# Mutating a nanobody against a mycothiol-dependent maleylpyruvate isomerase domain

The target is a mycothiol-dependent maleylpyruvate isomerase metal-binding domain-containing protein from Actinomycetota, possibly shown here as a single domain.

Target sequence: MKPADHIAALRRDTARIANAVQHRLDRAVPSCPGWQVADLVWHVSIVHMFWRMVASNAIAGPDTWSEPHRRHGDDLVPWFCEGAELTATVLESLAPNATAWTWGRRNTVDFIQRRVAQETAVHCWDALNAMGCNEPVEQALAVDGVDEFLDEVLPGLCQDLGGLVQTICLRANDSGDNWTIRVEDGSSHLTRACVRADATVTATASDLLLLLWGRCSPDQVQVDGDLAALQRFLTRANF

Starting nanobody, the first working design: QVQLQESGGGLVQAGGSLRLSCAASGNIHSIFETGWYRQAPGKEREFVAAITIYGYRFYADSVKGRFTISRDNAKNTVYLQMNSLKPEDTAVYYCASSFKSYWGQGTQVTVSS

Structure prediction before any mutation:
Amino acid sequence: MKPADHIAALRRDTARIANAVQHRLDRAVPSCPGWQVADLVWHVSIVHMFWRMVASNAIAGPDTWSEPHRRHGDDLVPWFCEGAELTATVLESLAPNATAWTWGRRNTVDFIQRRVAQETAVHCWDALNAMGCNEPVEQALAVDGVDEFLDEVLPGLCQDLGGLVQTICLRANDSGDNWTIRVEDGSSHLTRACVRADATVTATASDLLLLLWGRCSPDQVQVDGDLAALQRFLTRANF
Amino acid sequence: QVQLQESGGGLVQAGGSLRLSCAASGNIHSIFETGWYRQAPGKEREFVAAITIYGYRFYADSVKGRFTISRDNAKNTVYLQMNSLKPEDTAVYYCASSFKSYWGQGTQVTVSS
Repeated sequence: MKPADHIAALRRDTARIANAVQHRLDRAVPSCPGWQVADLVWHVSIVHMFWRMVASNAIAGPDTWSEPHRRHGDDLVPWFCEGAELTATVLESLAPNATAWTWGRRNTVDFIQRRVAQETAVHCWDALNAMGCNEPVEQALAVDGVDEFLDEVLPGLCQDLGGLVQTICLRANDSGDNWTIRVEDGSSHLTRACVRADATVTATASDLLLLLWGRCSPDQVQVDGDLAALQRFLTRANF
Repeated sequence: QVQLQESGGGLVQAGGSLRLSCAASGNIHSIFETGWYRQAPGKEREFVAAITIYGYRFYADSVKGRFTISRDNAKNTVYLQMNSLKPEDTAVYYCASSFKSYWGQGTQVTVSS
């Protein structure tokens, strides 16, 4: 996906969150145990604010970040909407290759544009799911999200996996995209193809994305081969 | 709210090792990163190390190569392995999460010469 596609997804998904959560701030978020909808909306709001400040060089990174005063009740959703649009406008105005602090391996604005869109998409799914709406993440965004997780997120997570990990293949049966991850000795190797693996997961791109982010379990997807290897991987990779 | 509880502090000789733990409970899905900070008597609190929810790690220059931050997702616990300890590492060590929005009560580390 291009940076403009990420900004469009961000605007769409913030509008979807705002519409879904009106007057339901006290509802539980099943995919985020211990959260009410107010907590979810607040979290997304501060994620948006943090990244727009980092991307615009208003702060250099987390050391100078100060969380704003939390909004409540009728103030929260309007504040979320205003902050989301400001974030989209700031990120849209910046060159994708401009330097900005990130926690990842790439310190560029396009990392931030992608990360904000992807985090908002998963939390949009969380909000809709809390309302009883089981809508998938949009296919192109979900494919991009699986690729982002495997290429940008997983390398950091592998440093905690320590022991022997195995080879896992992910097959998106709706888009035709395939990924194979070999994890060993604290590192990961991504191949964008289906190769021999200990376990192969077949699902929609949306379900693969949600699996990686702990929103669904291996029992809800087709798994061929060593299920225990997949479960060990997911237990260690999920937060 | 998020609650953070540090443990593993104590008295150790120079050159020794300690492992600090930070156990998180409560609304843990609001945690974006977890970090260790330390404060020696009469000094300002300073950054030591941090790990993001995605596993990326950051260290202060003074501890690089000696300290290792890690996480056990199953236990919602972040660890700080401190090796080759020096007297100047003596401080109260605090864990903090969500970019210093939540703090533990601290654990004392004392390194004798």

Every structure and every outcome below is computed; none of it was measured in an assay. Residues are numbered sequentially along each chain shown, not by an antibody scheme.

## H29Y

Problem: Would H29Y, a mutation in CDR1, hurt how this binder is predicted to stick to the target?

Solution: No, the prediction is no real effect, and the working design stays as it was. The binder's H29 rests against P33 and W35 of the target. Y29 makes no steady contact with the target at all. Losing that contact at so little predicted cost suggests that H29 contributes little here.

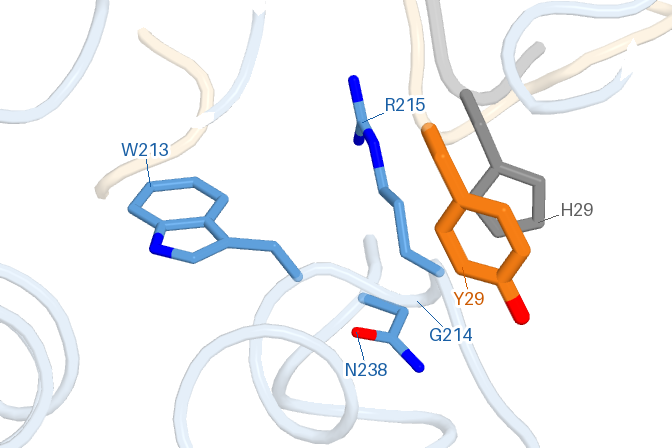
H29Y, with the old side chain in gray, the new one in orange and target residues W213, G214, R215 and N238 in blue; the old binder is laid onto the new pose. Each close-up shows one of several predicted models, with close polar atoms joined by dashes; the text goes by what most predictions agree on, which may be fewer bonds.

## K100Y

Problem: Rate K100Y, in CDR3, for predicted binding: helps, hurts, or neutral?

Solution: Neutral, by the prediction, so K100 stays in the working design. The lysine hydrogen-bonds to the backbone of the target's D63. The tyrosine also hydrogen-bonds to D63, and it lies against P62 and D63 as well. One polar contact replaces another, which may be why the trial ends level.

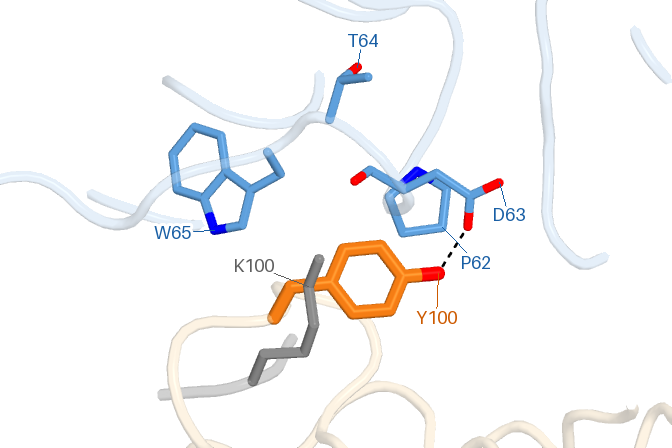
K100Y beside target residues P62, D63, T64 and W65.

## I31K + Y54W + R57Q

Problem: Does I31K + Y54W + R57Q, one mutation in CDR1 and two in CDR2, compromise predicted binding relative to the working design?

Solution: Yes, it is predicted to compromise it, and none of the three is kept. In the working design I31 has no steady contact. Y54 sits against the target's W103, V153 and W213, and its backbone pairs with that of L157. R57 hydrogen-bonds to Q159 and forms a salt bridge with D160. The model gives no trustworthy placement for the variant, so its new contacts can't be read. Glutamine carries no charge to offer D160, which may be part of the loss, but the trial can't separate the three.

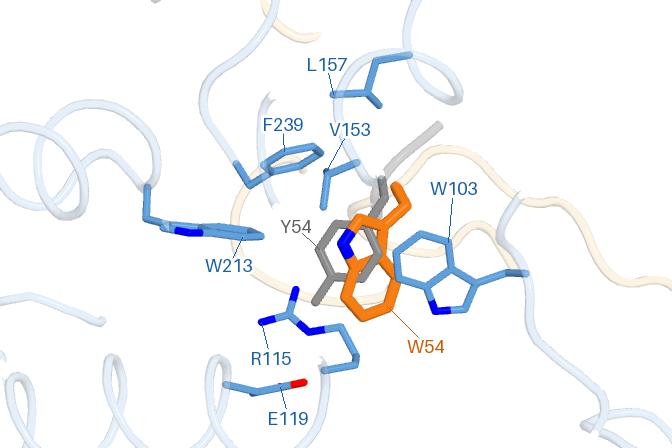
Y54W, with target residues W103, R115, E119, V153, L157, W213 and F239.

## I53S + G55S + K100R

Problem: Hey, I53S + G55S in CDR2 plus K100R in CDR3: good idea or bad idea for predicted binding?

Solution: Bad idea; binding is predicted to drop, and the working design is unchanged. Before the mutations, I53 rests on the target's F239, G55 only grazes G156, L157, Q159 and D160, and K100 bonds to the backbone of D63. Again the variant has no reliable pose. Arginine keeps the positive charge at 100, so a change of charge there is an unlikely cause. Which mutation does the damage remains open.

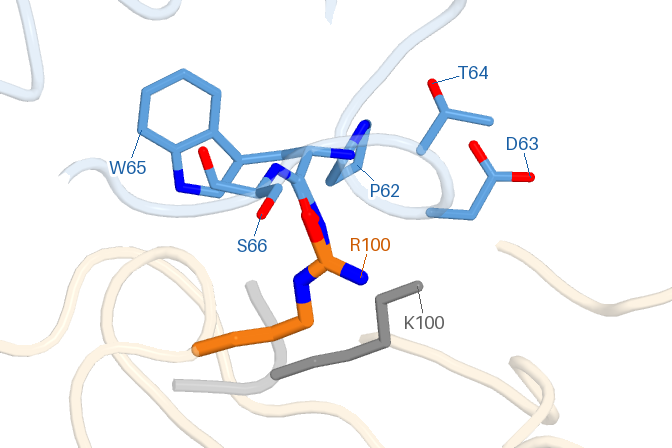
K100R beside target residues P62, D63, T64, W65 and S66.

## H29V + Y56R + S101N

Problem: Would you kindly say whether H29V in CDR1, Y56R in CDR2 and S101N in CDR3 together look like a gain or a loss for predicted binding?

Solution: Seemingly a loss, according to the prediction, and all three are dropped. Y56 has the most to lose: it lies against the target's W103, G104 and G156 and hydrogen-bonds to the backbone of E152. H29 touches P33 and W35, while S101 hydrogen-bonds to E67. The variant's own contacts can't be trusted. Arginine gives up the aromatic ring that tyrosine sets against W103, a plausible but unisolated reason.

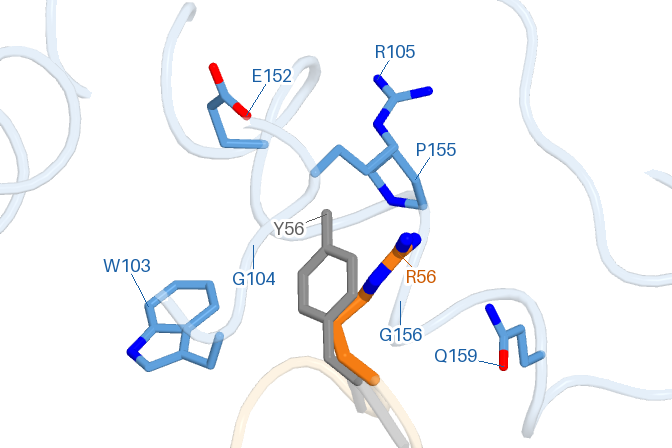
Y56R laid onto the earlier design's pose, with target residues W103, G104, R105, E152, P155, G156 and Q159.

## R57L

Problem: Could R57L, a single mutation in CDR2, give the binder a tighter predicted hold on the target?

Solution: No, a looser hold is predicted, so R57 stays. This arginine hydrogen-bonds to the target's Q159 and forms a salt bridge with D160. No dependable pose emerges for the leucine variant. Leucine is uncharged and nonpolar, so it can replace neither interaction, and that is the likely reason for the loss.

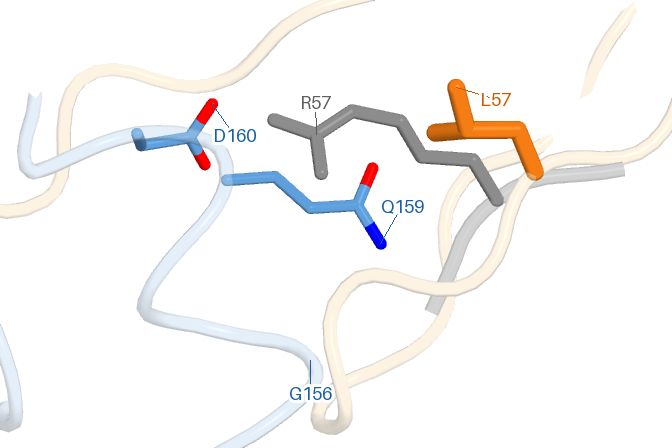
R57L beside target residues G156, Q159 and D160.

## F58L

Problem: Would F58L, also in CDR2, hurt the predicted grip on the target?

Solution: No, likely no real effect, as predicted; the working design keeps F58. The phenylalanine lies against the target's W101 and W103, while the leucine only grazes W101. Nearby, Y56 loses its contact with G156, but R57 gains a hydrogen bond to that residue's backbone. These small shifts may roughly cancel.

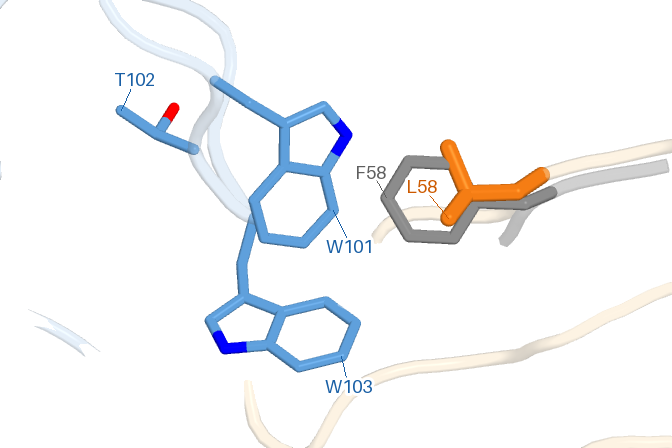
F58L beside target residues W101, T102 and W103.

## R57K + S98N + K100S

Problem: Rate R57K in CDR2 with S98N and K100S in CDR3: does the trio help, hurt, or leave predicted binding alone?

Solution: Helps, and by a large predicted margin; all three mutations enter the working design. K57 keeps the salt bridge with the target's D160 but not the hydrogen bond to Q159. N98 hydrogen-bonds to E67, which S98 only grazed. S100 keeps the bond to the backbone of D63 and adds a backbone-to-backbone bond with W65.

The pose also shifts. F99 now reaches D63 and W101, and S101 bonds to the backbone of E67, while H29 loses P33 and I53 loses F239. The extra polar contacts in CDR3 may account for much of the gain, but no single mutation can claim it.

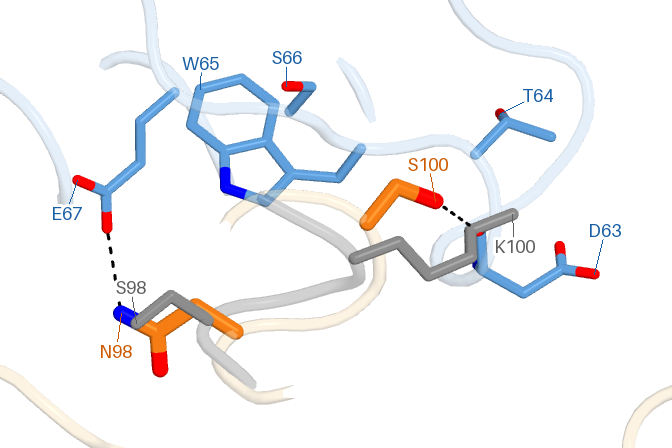
K100S and S98N, with the old binder laid onto the new pose and target residues D63, T64, W65, S66 and E67.

## N27F

Problem: Does N27F, in CDR1, compromise predicted binding relative to the new working design?

Solution: No, it is a predicted improvement, and F27 is carried forward. N27 hydrogen-bonds to the target's W35. F27 gives up that bond and instead lies against W35 and D39, and I53 regains its contact with F239. An aromatic side chain is a natural partner for a tryptophan, which probably helps.

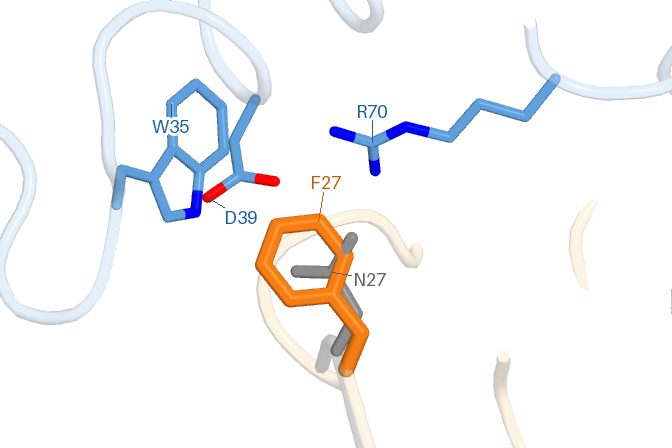
N27F beside target residues W35, D39 and R70.

## Y54K + Y56L + S101R

Problem: Hey, Y54K + Y56L in CDR2 and S101R in CDR3: good idea or bad idea for predicted binding?

Solution: Bad idea; binding is predicted to drop sharply, and the working design stands. Y54 now touches the target's W103, V153, W213 and F239. Y56 lies against W103, G104, P155 and G156 and bonds to the backbones of E152 and G156. S101 bonds to the backbone of E67. The variant's pose is unreliable. Putting a charged lysine among mostly hydrophobic neighbors at 54 is a likely problem, though the three mutations aren't separated.

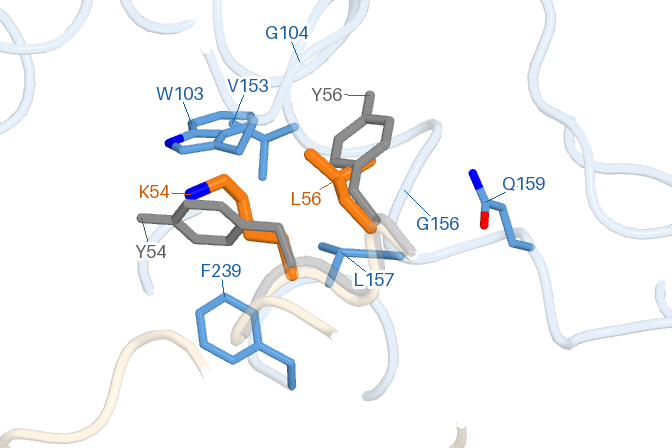
Y54K and Y56L laid onto the earlier design's pose, with target residues W103, G104, V153, G156, L157, Q159 and F239.

## Y54I + N98L + F99Y

Problem: Would you kindly say whether Y54I in CDR2 with N98L and F99Y in CDR3 is a gain or a loss for predicted binding?

Solution: Seemingly a loss, and a large one by the prediction; nothing is kept. Y54 holds the same hydrophobic group as before, N98 hydrogen-bonds to the target's E67, and F99 fills a site formed by F50, P62, D63, W65 and W101. The variant can't be placed with confidence. Leucine at 98 can't replace asparagine's side-chain hydrogen bond, which may contribute, but the blame can't be divided.

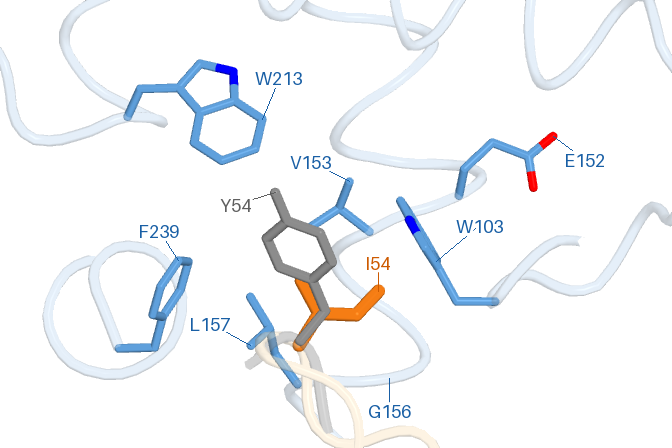
Y54I laid onto the earlier design's pose, with target residues W103, E152, V153, G156, L157, W213 and F239.

## I53F

Problem: Could I53F, alone in CDR2, give a tighter predicted hold on the target?

Solution: No, a much looser hold is predicted, and I53 stays. Both the isoleucine and the phenylalanine rest against the target's F239, so the listed contacts don't explain the fall. Phenylalanine's larger size may be poorly tolerated here, but that is only a guess.

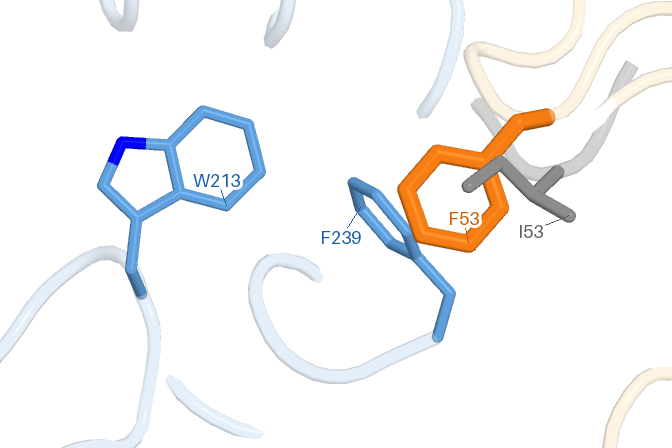
I53F beside target residues W213 and F239.

## Y54L

Problem: Would Y54L, tested by itself, hurt how the binder is predicted to hold the target?

Solution: Yes, it's predicted to hurt badly, so Y54 is retained. The tyrosine's contacts with the target's W103, V153, W213 and F239 disappear, as does the backbone pairing with L157. The binder settles in a different pose, where L54 touches G104 and R105. Leucine has no aromatic ring to offer those tryptophans, a probable reason the original pose is lost.

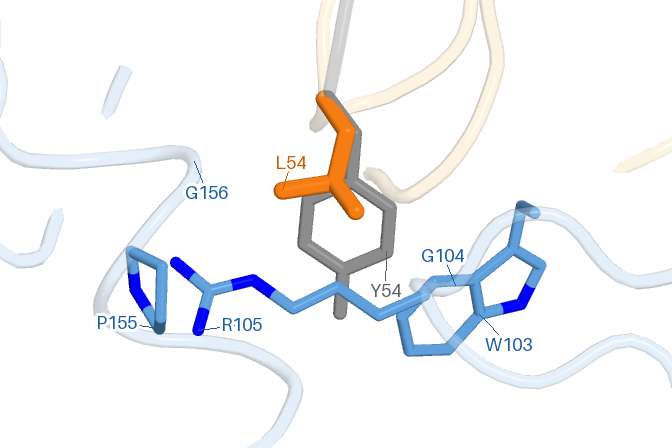
Y54L, with the old binder laid onto the new pose and target residues W103, G104, R105, P155 and G156.

## F58R

Problem: Rate F58R, in CDR2: does it help, hurt, or leave predicted binding alone?

Solution: Helps, by the prediction, and R58 joins the working design. F58 was touching the target's W103. R58 instead forms a salt bridge with D63, an attraction between opposite charges that likely drives the gain. Around it, Y37 gains a hydrogen bond to D63 and Y56 reaches R105. One drawback is that the binder's E33 now lies close to D63, and both are negative.

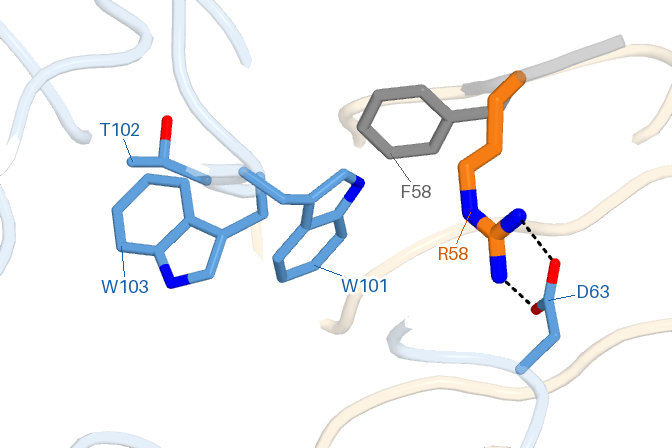
F58R beside target residues D63, W101, T102 and W103.

## R58E

Problem: Does R58E, which reverses the charge at that same position, compromise predicted binding relative to the working design?

Solution: Yes, it is predicted to compromise it severely, and R58 stays. The salt bridge with the target's D63 is gone, and E58 only grazes W101. F32 loses W103, and the backbone of S100 loses its hydrogen bond to S66. E33 no longer sits near D63, but that relief doesn't rescue the variant. Glutamate would repel D63 where arginine attracts it, which fits the result.

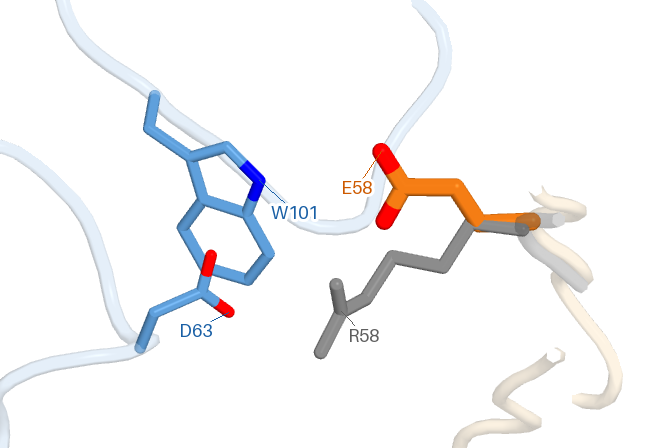
R58E beside target residues D63 and W101.

## The final design

The best design overall is the starting nanobody with N27F + R57K + F58R + S98N + K100S, and it is predicted to bind far better than the start.

Final design: QVQLQESGGGLVQAGGSLRLSCAASGFIHSIFETGWYRQAPGKEREFVAAITIYGYKRYADSVKGRFTISRDNAKNTVYLQMNSLKPEDTAVYYCASNFSSYWGQGTQVTVSS

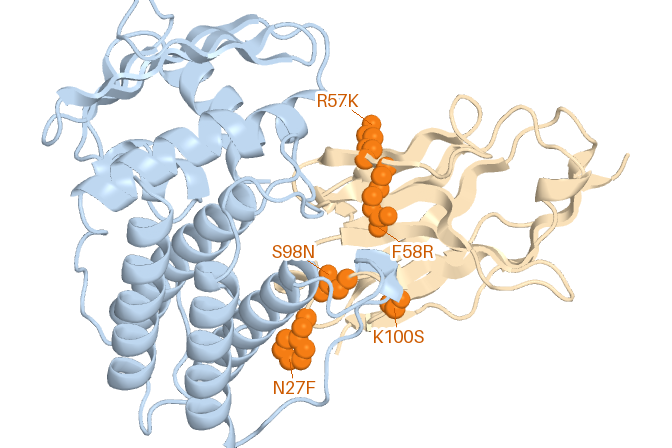
The whole final complex, with the target in pale blue, the binder in pale orange and the side chains that differ from the start as orange spheres.

## What this target wants from a binder

The predictions favor a CDR2 that combines aromatic and positively charged side chains. Tyrosine at 54 faces W103, V153, W213 and F239 of the target; every replacement tried there ranks lower, though only leucine was tested alone. Tyrosine at 56 also looks worth keeping, but its replacements always came with other mutations. Position 57 favors a positive charge facing D160, since leucine alone loses ground. Position 58 favors arginine facing D63, tolerates leucine in place of phenylalanine, and suffers badly with glutamate. Isoleucine at 53 is best left alone, for reasons the contacts don't reveal.

In CDR1, phenylalanine at 27 suits the surface around W35 and D39, while position 29 seems forgiving of tyrosine.

In CDR3, the favored pattern is F99 in its largely hydrophobic site, flanked by small polar residues at 98, 100 and 101 that hydrogen-bond around D63 and E67. That pattern rests on combined mutations, so each residue's share is uncertain.

What the predictions warn against is negative charge facing D63, loss of the positive charge facing D160, and loss of the aromatic ring at 54.